The target is a DUF3224 domain-containing protein from Nocardioidaceae, possibly one domain of it: MNTYGNKASTTMTVARWIEAAYVDIDGEGTRMGDDVYIPTRGLTTAETDYTYAGEIEGKGVARMIGAYGNPAGGAVFEAYEQFTGSIAGQEGSCVWRISGTYADKTVRSHLAVVPGLGTGGLEGLVGEADMVLSEEGGGESYGFVLSYDWS

The starting design is a 66-residue minibinder: REKRPTKEEKEELRKIGDRFIEKLKKKGPTEKNKRAIAAVEKMLFMYEVFGVPSIKEALLEFIAKQ

This is the structural model for those sequences.
């Protein structure tokens, strides 16, 4: 459970998504436009860029590894993202690690600030967030809340 | 800011995707049909939840090639 005393909310938009398989076990996958290929079973790398609006405002640049299995669309993923912008009015950059799953039309992920990689006003930032993204409410909610503090 | 799909645009694409999914379900539960359904459902999720606008053209192209 969260032990941090401050909260900052945000909404996240995907600005760019490129994903390709480096392991394609069955040679059977889904191409989603020119930039994204998802294997039925395999491993991918992805480049994702994000824009944040809210109490966390700025841009994120991430590199992700995805592990895909069985045709029901299950996946496990991990990423590191550098955020640049402001959090609760403090401007700088930081890095967070993201890990999660996609199953049953739901993304569940955990974000943890990597200690020691903050700059400027974000030096010393520590924190975490949990995110559950589904079609609930017609797909209108895609935000999360960072629980954070300063070390 | 990027153009994000409106609520109306999300609803319209959902109708198109669901109609296609129902068409495939009536053809039977082959592995090919199951994979196509899963792909459409994943694309709809990315469009509705993440608001990735390029998914619209990808879905329409996917359906047209089936």
């Amino acid at each position: 459970m969260n032990t941090y005393g401050n909260k900052a909310s945000t909404t996240m938009t995907v600005a760019r998504w490129i994903e390709a398989a480096y392991v394609d076990i069955d040679g059977e996958g889904t191409r989603m436009g020119d930039d994204v290929y998802i294997p039925t079973r395999g491993l991918t790398t992805a480049e994702t860029d994000y824009t944040y609006a809210g109490e966390i405002e700025g841009k994120g640049v991430a590199r992700m590894i995805g592990a895909y299995g069985n045709p029901a669309g299950g996946a496990v993923f991990e990423a590191y993202e550098q955020f640049t912008g402001s959090i609760a009015g403090q401007e700088g950059s930081c890095v967070w690690r993201i890990s999660g799953t996609y199953a049953d039309k739901t993304v569940r992920s955990h974000l943890a600030v990597v200690p020691g990689l903050g700059t400027g006003g974000l030096e010393g930032l520590v924190g975490e967030a949990d995110m559950v993204l589904s079609e609930e409410g017609g797909g209108e909610s895609y935000g999360f809340v960072l629980s954070y503090d300063w070390s | 800011r990027e153009k994000r799909p409106t609520k109306e645009e999300k609803e319209e694409l959902r109708k198109i995707g669901d109609r296609f999914i129902e068409k495939l379900k009536k053809k039977g539960p082959t592995e090919k049909n199951k994979r196509a359904i899963a792909a459409v459902e994943k694309m709809l999720f990315m469009y509705e939840v993440f608001g990735v606008p390029s998914i619209k053209e990808a879905l329409l192209e996917f359906i047209a090639k089936q």

The site lies mostly on the target's strands, which present aromatic W17 and Y102 and nonpolar M32, V36, I38, V107 and L133. Its loops add charged residues such as E28, K105 and E135. Every effect described here comes from scoring the interface of a computed structure, and neither structures nor outcomes have been checked by experiment. Swaps are always in the binder, and each mutant is built from and compared with the best design so far.

Problem: The starting design has no reliable placement on the target, so its contacts are unknown. What does R1G/R35K do, in the opening loop and helix 2?

Solution: The score is about level, and the starting design stays. G1 makes no lasting contact, while K35 forms a salt bridge with target E28 that brings no evident gain.

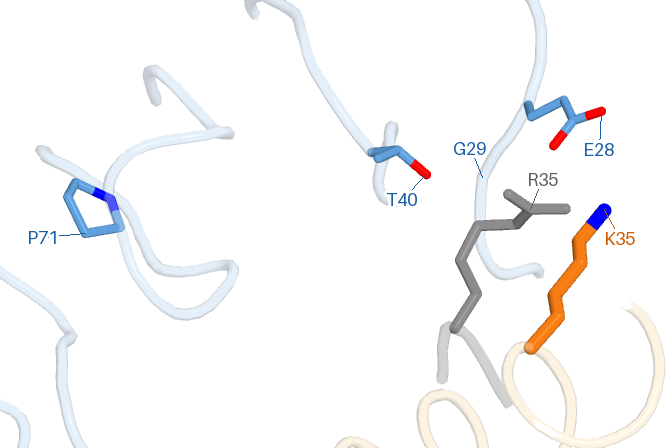
R35K near target E28, G29, T40 and P71, with the old side chain gray, the new one orange and target residues blue. The close-ups each come from a single predicted structure, whose polar contacts are dashed; only those that persist from model to model count as bonds in the text.

Problem: What about R35K alone, which keeps the positive charge on a smaller group?

Solution: It is computed to be neutral and is not kept. The binder's position remains uncertain.

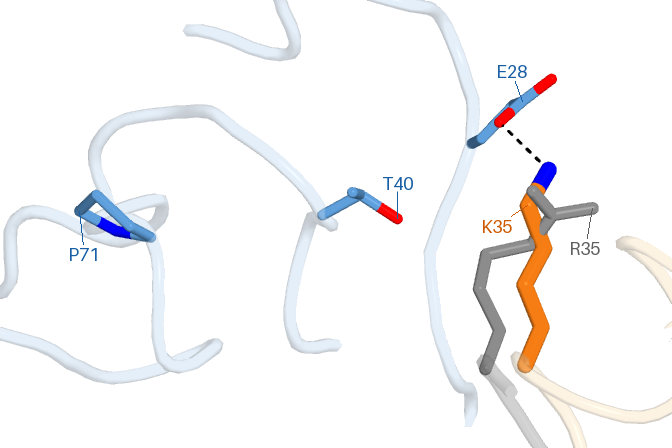
R35K beside target E28, T40 and P71.

Problem: A39T/F62Y adds a hydroxyl to each of helices 2 and 3. How does it compare?

Solution: Predicted binding hardly moves, and both swaps are set aside. No dependable pose emerges to show what either hydroxyl does.

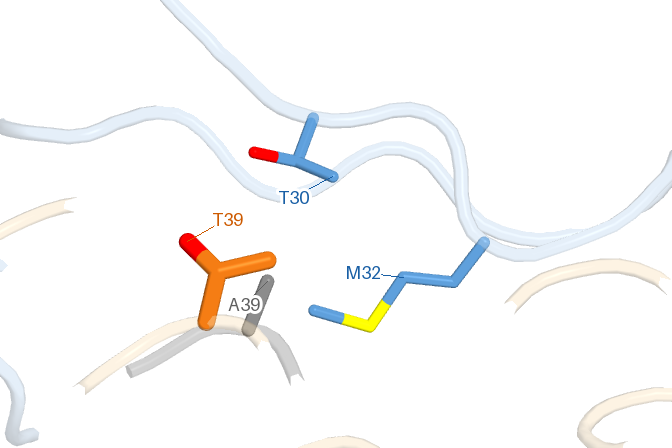
A39T with target T30 and M32.

Problem: Within helix 2, E31I/M43R removes an acid and turns a nonpolar residue positive. What follows?

Solution: This mutant is a poorer predicted binder. Losing a nonpolar side chain may matter, but without a settled pose that is conjecture.

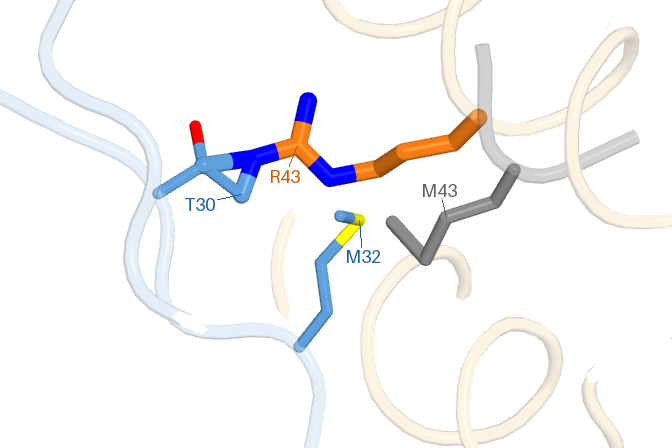
M43R near target T30 and M32.

Problem: F45I/A58Q trades a ring in helix 2 for a branched chain and adds an amide to helix 3. How does it fare?

Solution: The pair is computed to be unfavorable. Its placement is too doubtful to reveal why.

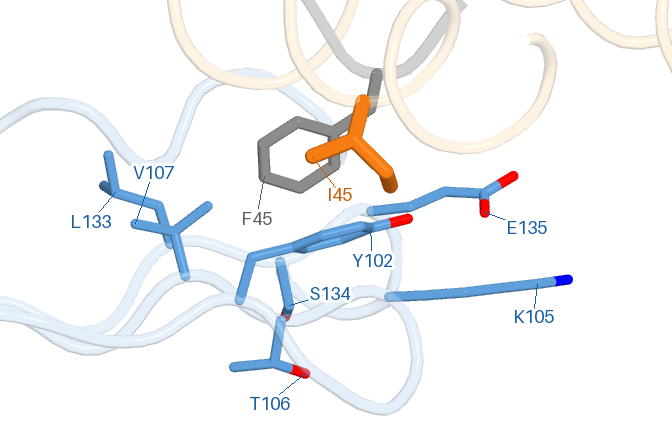
F45I among target Y102, K105, V107 and L133.

Problem: F45M/V49S puts a flexible chain and a small polar one a turn apart on helix 2. What is the effect?

Solution: By the score, it is inferior to the starting design. The helix loses nonpolar surface, a possible cause, though no trustworthy contacts support this.

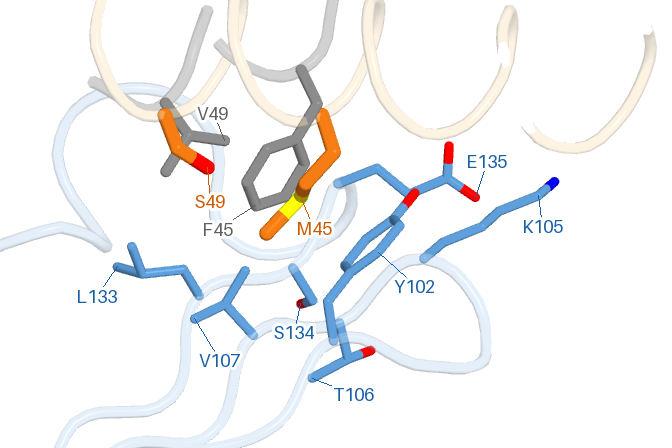
F45M and V49S with target Y102, V107, L133 and E135.

Problem: What happens when R1L/A39L places leucines in the opening loop and helix 2?

Solution: The result is a poorer predicted binder, again with no clear pose. Adding hydrophobic residues does not seem to be enough in itself.

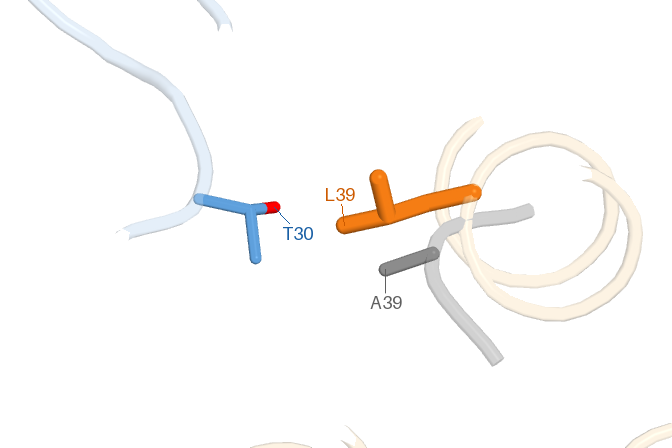
A39L next to target T30.

Problem: K10Y/F45Y brings tyrosines into helices 1 and 2. Does it help or hurt?

Solution: It is computed to be unfavorable, and the pose stays unresolved. Every mutant replacing F45 has lost ground, which hints that phenylalanine suits the position, but each carries a second swap.

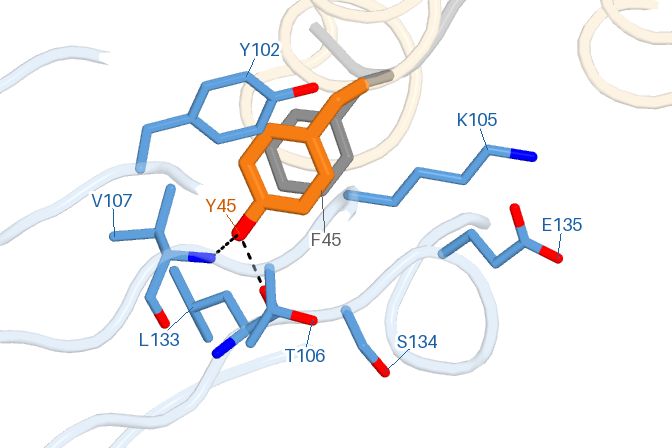
F45Y near target Y102, K105, V107 and L133.

Problem: On helix 2, K42I/M46F replaces two long, flexible side chains, one of them charged, with a branched chain and a ring. What changes?

Solution: This is a far better predicted binder and becomes the best design so far. It takes a definite pose, with I42 against target T30, M32, I38 and Y102, and F46 against target W17, M32, V36 and I38. The two residues, a turn apart, probably cover one hydrophobic patch where a lysine charge would be costly to bury. Neither swap can be credited separately.

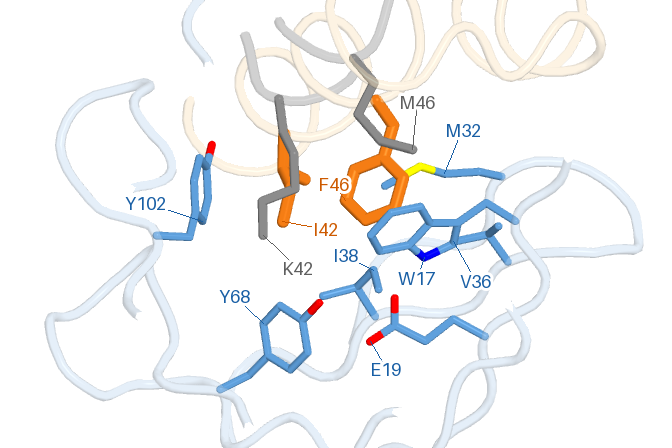
K42I and M46F with target W17, M32, V36, I38 and Y102.

Problem: Binder R4, in the opening loop, touches target T13 and hydrogen-bonds to the backbone of target V14, while binder R35 forms a salt bridge with target E28. What does R4A/R35N do?

Solution: The mutant is inferior by the score. A4 has no steady partner, and N35 makes only a hydrogen bond to E28. Binder I42 also loses target I38, and binder V49 loses target E135. One or both arginines may help hold the binder in place.

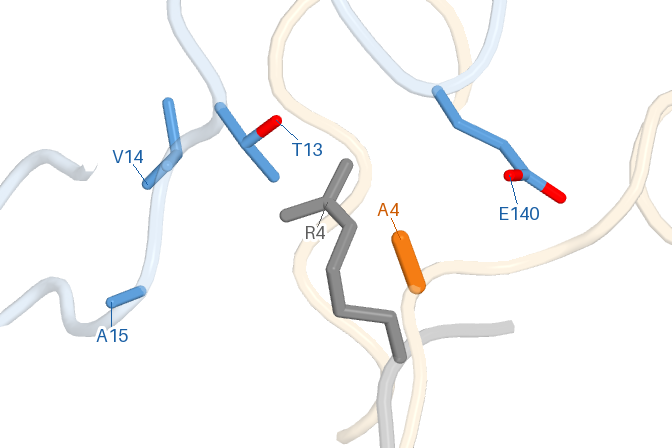
R4A beside target T13, V14, A15 and E140.

Problem: Binder E2, in the opening loop, has no consistent contact with the target. What comes of E2W?

Solution: The swap is computed to be favorable and is carried forward. W2 lies against target A15, R16 and W17, and binder S54 gains a hydrogen bond to the backbone of target M32. The broad indole ring likely extends the interface along a strand that glutamate leaves unused.

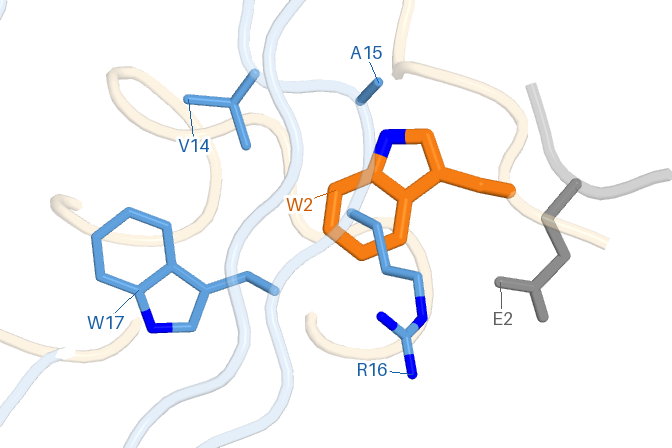
E2W with target V14, A15, R16 and W17.

Problem: Binder W2 covers target A15, R16 and W17, and binder F46 meets target W17, M32, V36 and I38. How does W2V/F46W compare?

Solution: It is a far poorer predicted binder, and the defined pose disappears. Valine may be too small to span the strand, or tryptophan too bulky for the space at 46, or both.

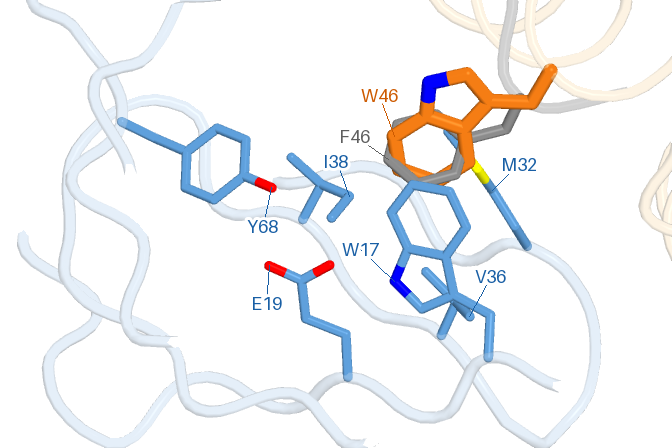
F46W among target W17, M32, V36 and I38.

Problem: Binder F50, on helix 2, touches target V14 and W17, and binder A58, on helix 3, touches target M32. What is the effect of F50M/A58L?

Solution: The pair is computed to be strongly unfavorable. Both new residues keep the old partners, so their own contacts do not explain it. Elsewhere, binder W2, I42 and F45 lose target W17, Y102 and K105, respectively. Perhaps extra bulk at 58 shifts the whole binder, although M50 could contribute.

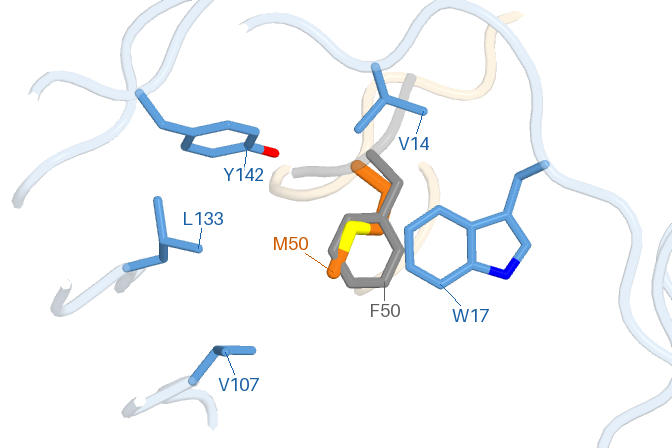
F50M near target V14, W17, V107 and L133.

Problem: Binder R35 leans on target E28 and pairs with its charge, while binder I42 contacts target T30, M32, I38 and Y102. How does R35K/I42L fare?

Solution: Superior by the score, it becomes the best design so far. K35 keeps the salt bridge, and L42 keeps all those partners except T30. Binder R4 gains a hydrogen bond to the backbone of target G139, and binder V52 reaches target W17, while binder F50 leaves target V14. Leucine branches farther from the backbone and favors helices, so it may seat helix 2 more comfortably.

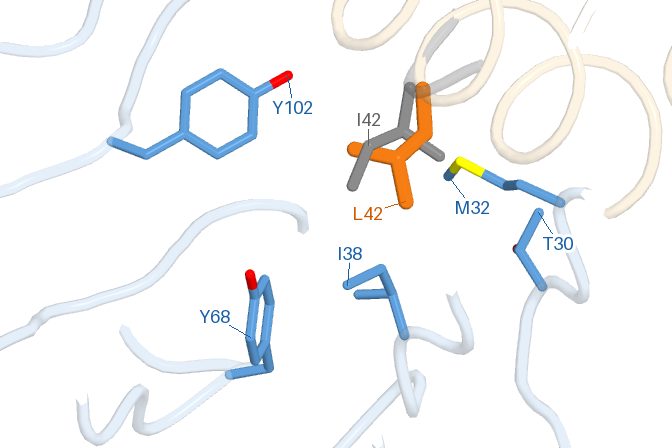
I42L with target T30, M32, I38 and Y102.

Problem: Binder W2 still rests on target A15, R16 and W17, and binder F46 on target W17, M32, V36 and I38. What follows from W2K/F46M?

Solution: A far poorer predicted binder results. K2 finds no stable contact, and M46 retains only W17. Binder R4 loses its bond to target G139, and new packing by binder K35, F45 and F50 does not make up the difference. The rings probably supply broad surfaces that slender chains cannot, though their shares are not separable.

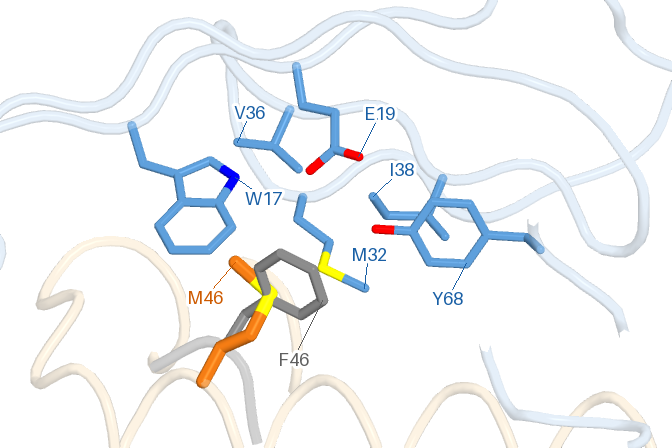
F46M beside target W17, M32, V36 and I38.

Problem: W2F/A58S shrinks the ring on target A15, R16 and W17 and adds a hydroxyl where the binder touches target M32. What happens?

Solution: This mutant is computed to be unfavorable. F2 touches target V14, A15 and R16 but misses W17. S58 keeps M32 and hydrogen-bonds to the backbone of target G33, while binder F50 loses target L133. The smaller ring's shorter reach, or the cost of stripping water from serine, may outweigh the new bond.

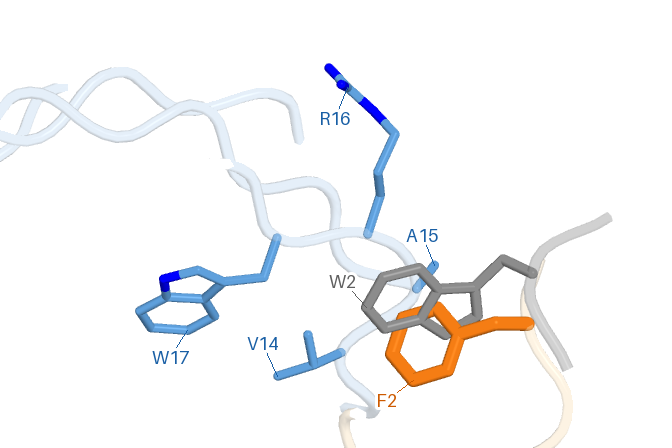
W2F with target V14, A15, R16 and W17.

Problem: On helix 2, binder E48 sits near the likewise negative target E135, and binder F50 contacts target W17, V107 and L133. What does E48I/F50L do?

Solution: It is a better predicted binder, and both swaps are kept. I48 now lies against E135, while L50 touches only W17. Relief of charge repulsion is a plausible reason, since position 50 loses partners, but neither swap is tested alone.

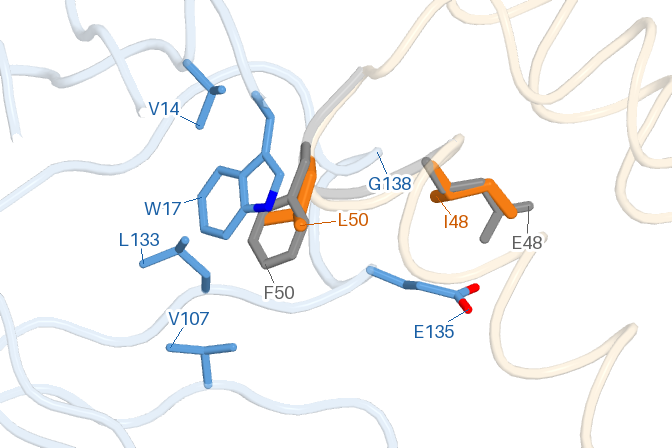
F50L and E48I near target W17, V107, L133 and E135.

Problem: Binder K35 forms a salt bridge with target E28. What if K35R restores the arginine?

Solution: The score is essentially unchanged, so lysine stays. R35 holds no steady contact, while binder R4 gains a salt bridge with target E140. This indifference suggests that I42L supplies most of the earlier gain from R35K/I42L.

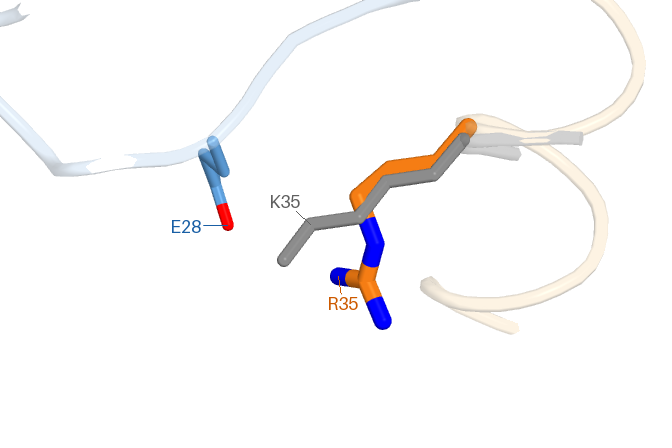
K35R next to target E28.

Problem: Binder I55, on helix 3, rests against target M32. How does I55F compare?

Solution: It is computed to be about neutral and is not adopted. F55 reaches target V36 as well as M32, but other contacts shift. Binder W2 trades target W17 for V14, binder K10 and M43 lose target G139 and T30, respectively, and binder E41 nears the like charge of target E135. Gains and losses may cancel.

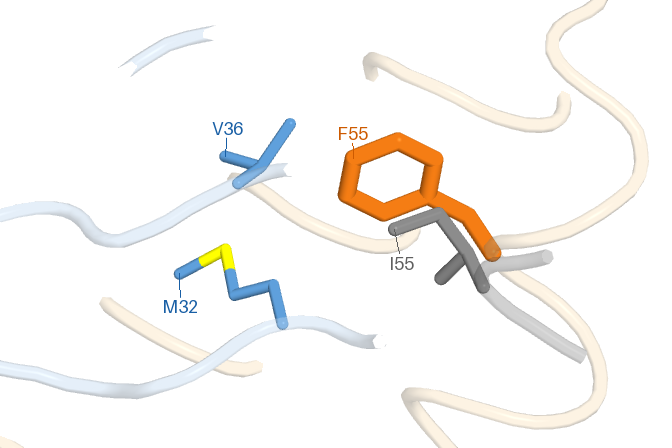
I55F with target M32 and V36.

The best design overall carries E2W/R35K/K42L/M46F/E48I/F50L: RWKRPTKEEKEELRKIGDRFIEKLKKKGPTEKNKKAIAAVELMLFFYIVLGVPSIKEALLEFIAKQ

It is a far better predicted binder than the starting design, and its interface is modelled with confidence.

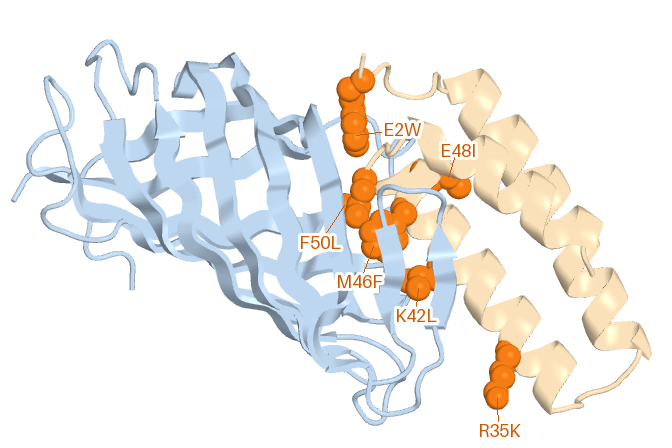
The final complex, with the target pale blue, the binder pale orange and side chains that differ from the start as orange spheres.

The predictions favor a binder that lays a hydrophobic helix face across the target's strands. At its center are an aliphatic residue at 42, apparently best as leucine, on target M32, I38 and Y102, and phenylalanine at 46 on target W17, M32, V36 and I38. Binder M43, F45, V49 and L50 widen that face. In the opening loop, the predictions favor tryptophan at 2, along target A15 to W17, and probably arginine at 4, which bonds to the target's backbone. A nonpolar residue at 48 appears to suit target E135 better than an acid, while position 35 accepts lysine or arginine and position 55 isoleucine or phenylalanine.

The predictions weigh against charge at 42 or 43, smaller residues at 2 or 4, methionine or tryptophan at 46, and replacing F45 or enlarging A58. Each of these cautions rests on paired swaps, so it is firmer for the combinations tried than for any single position.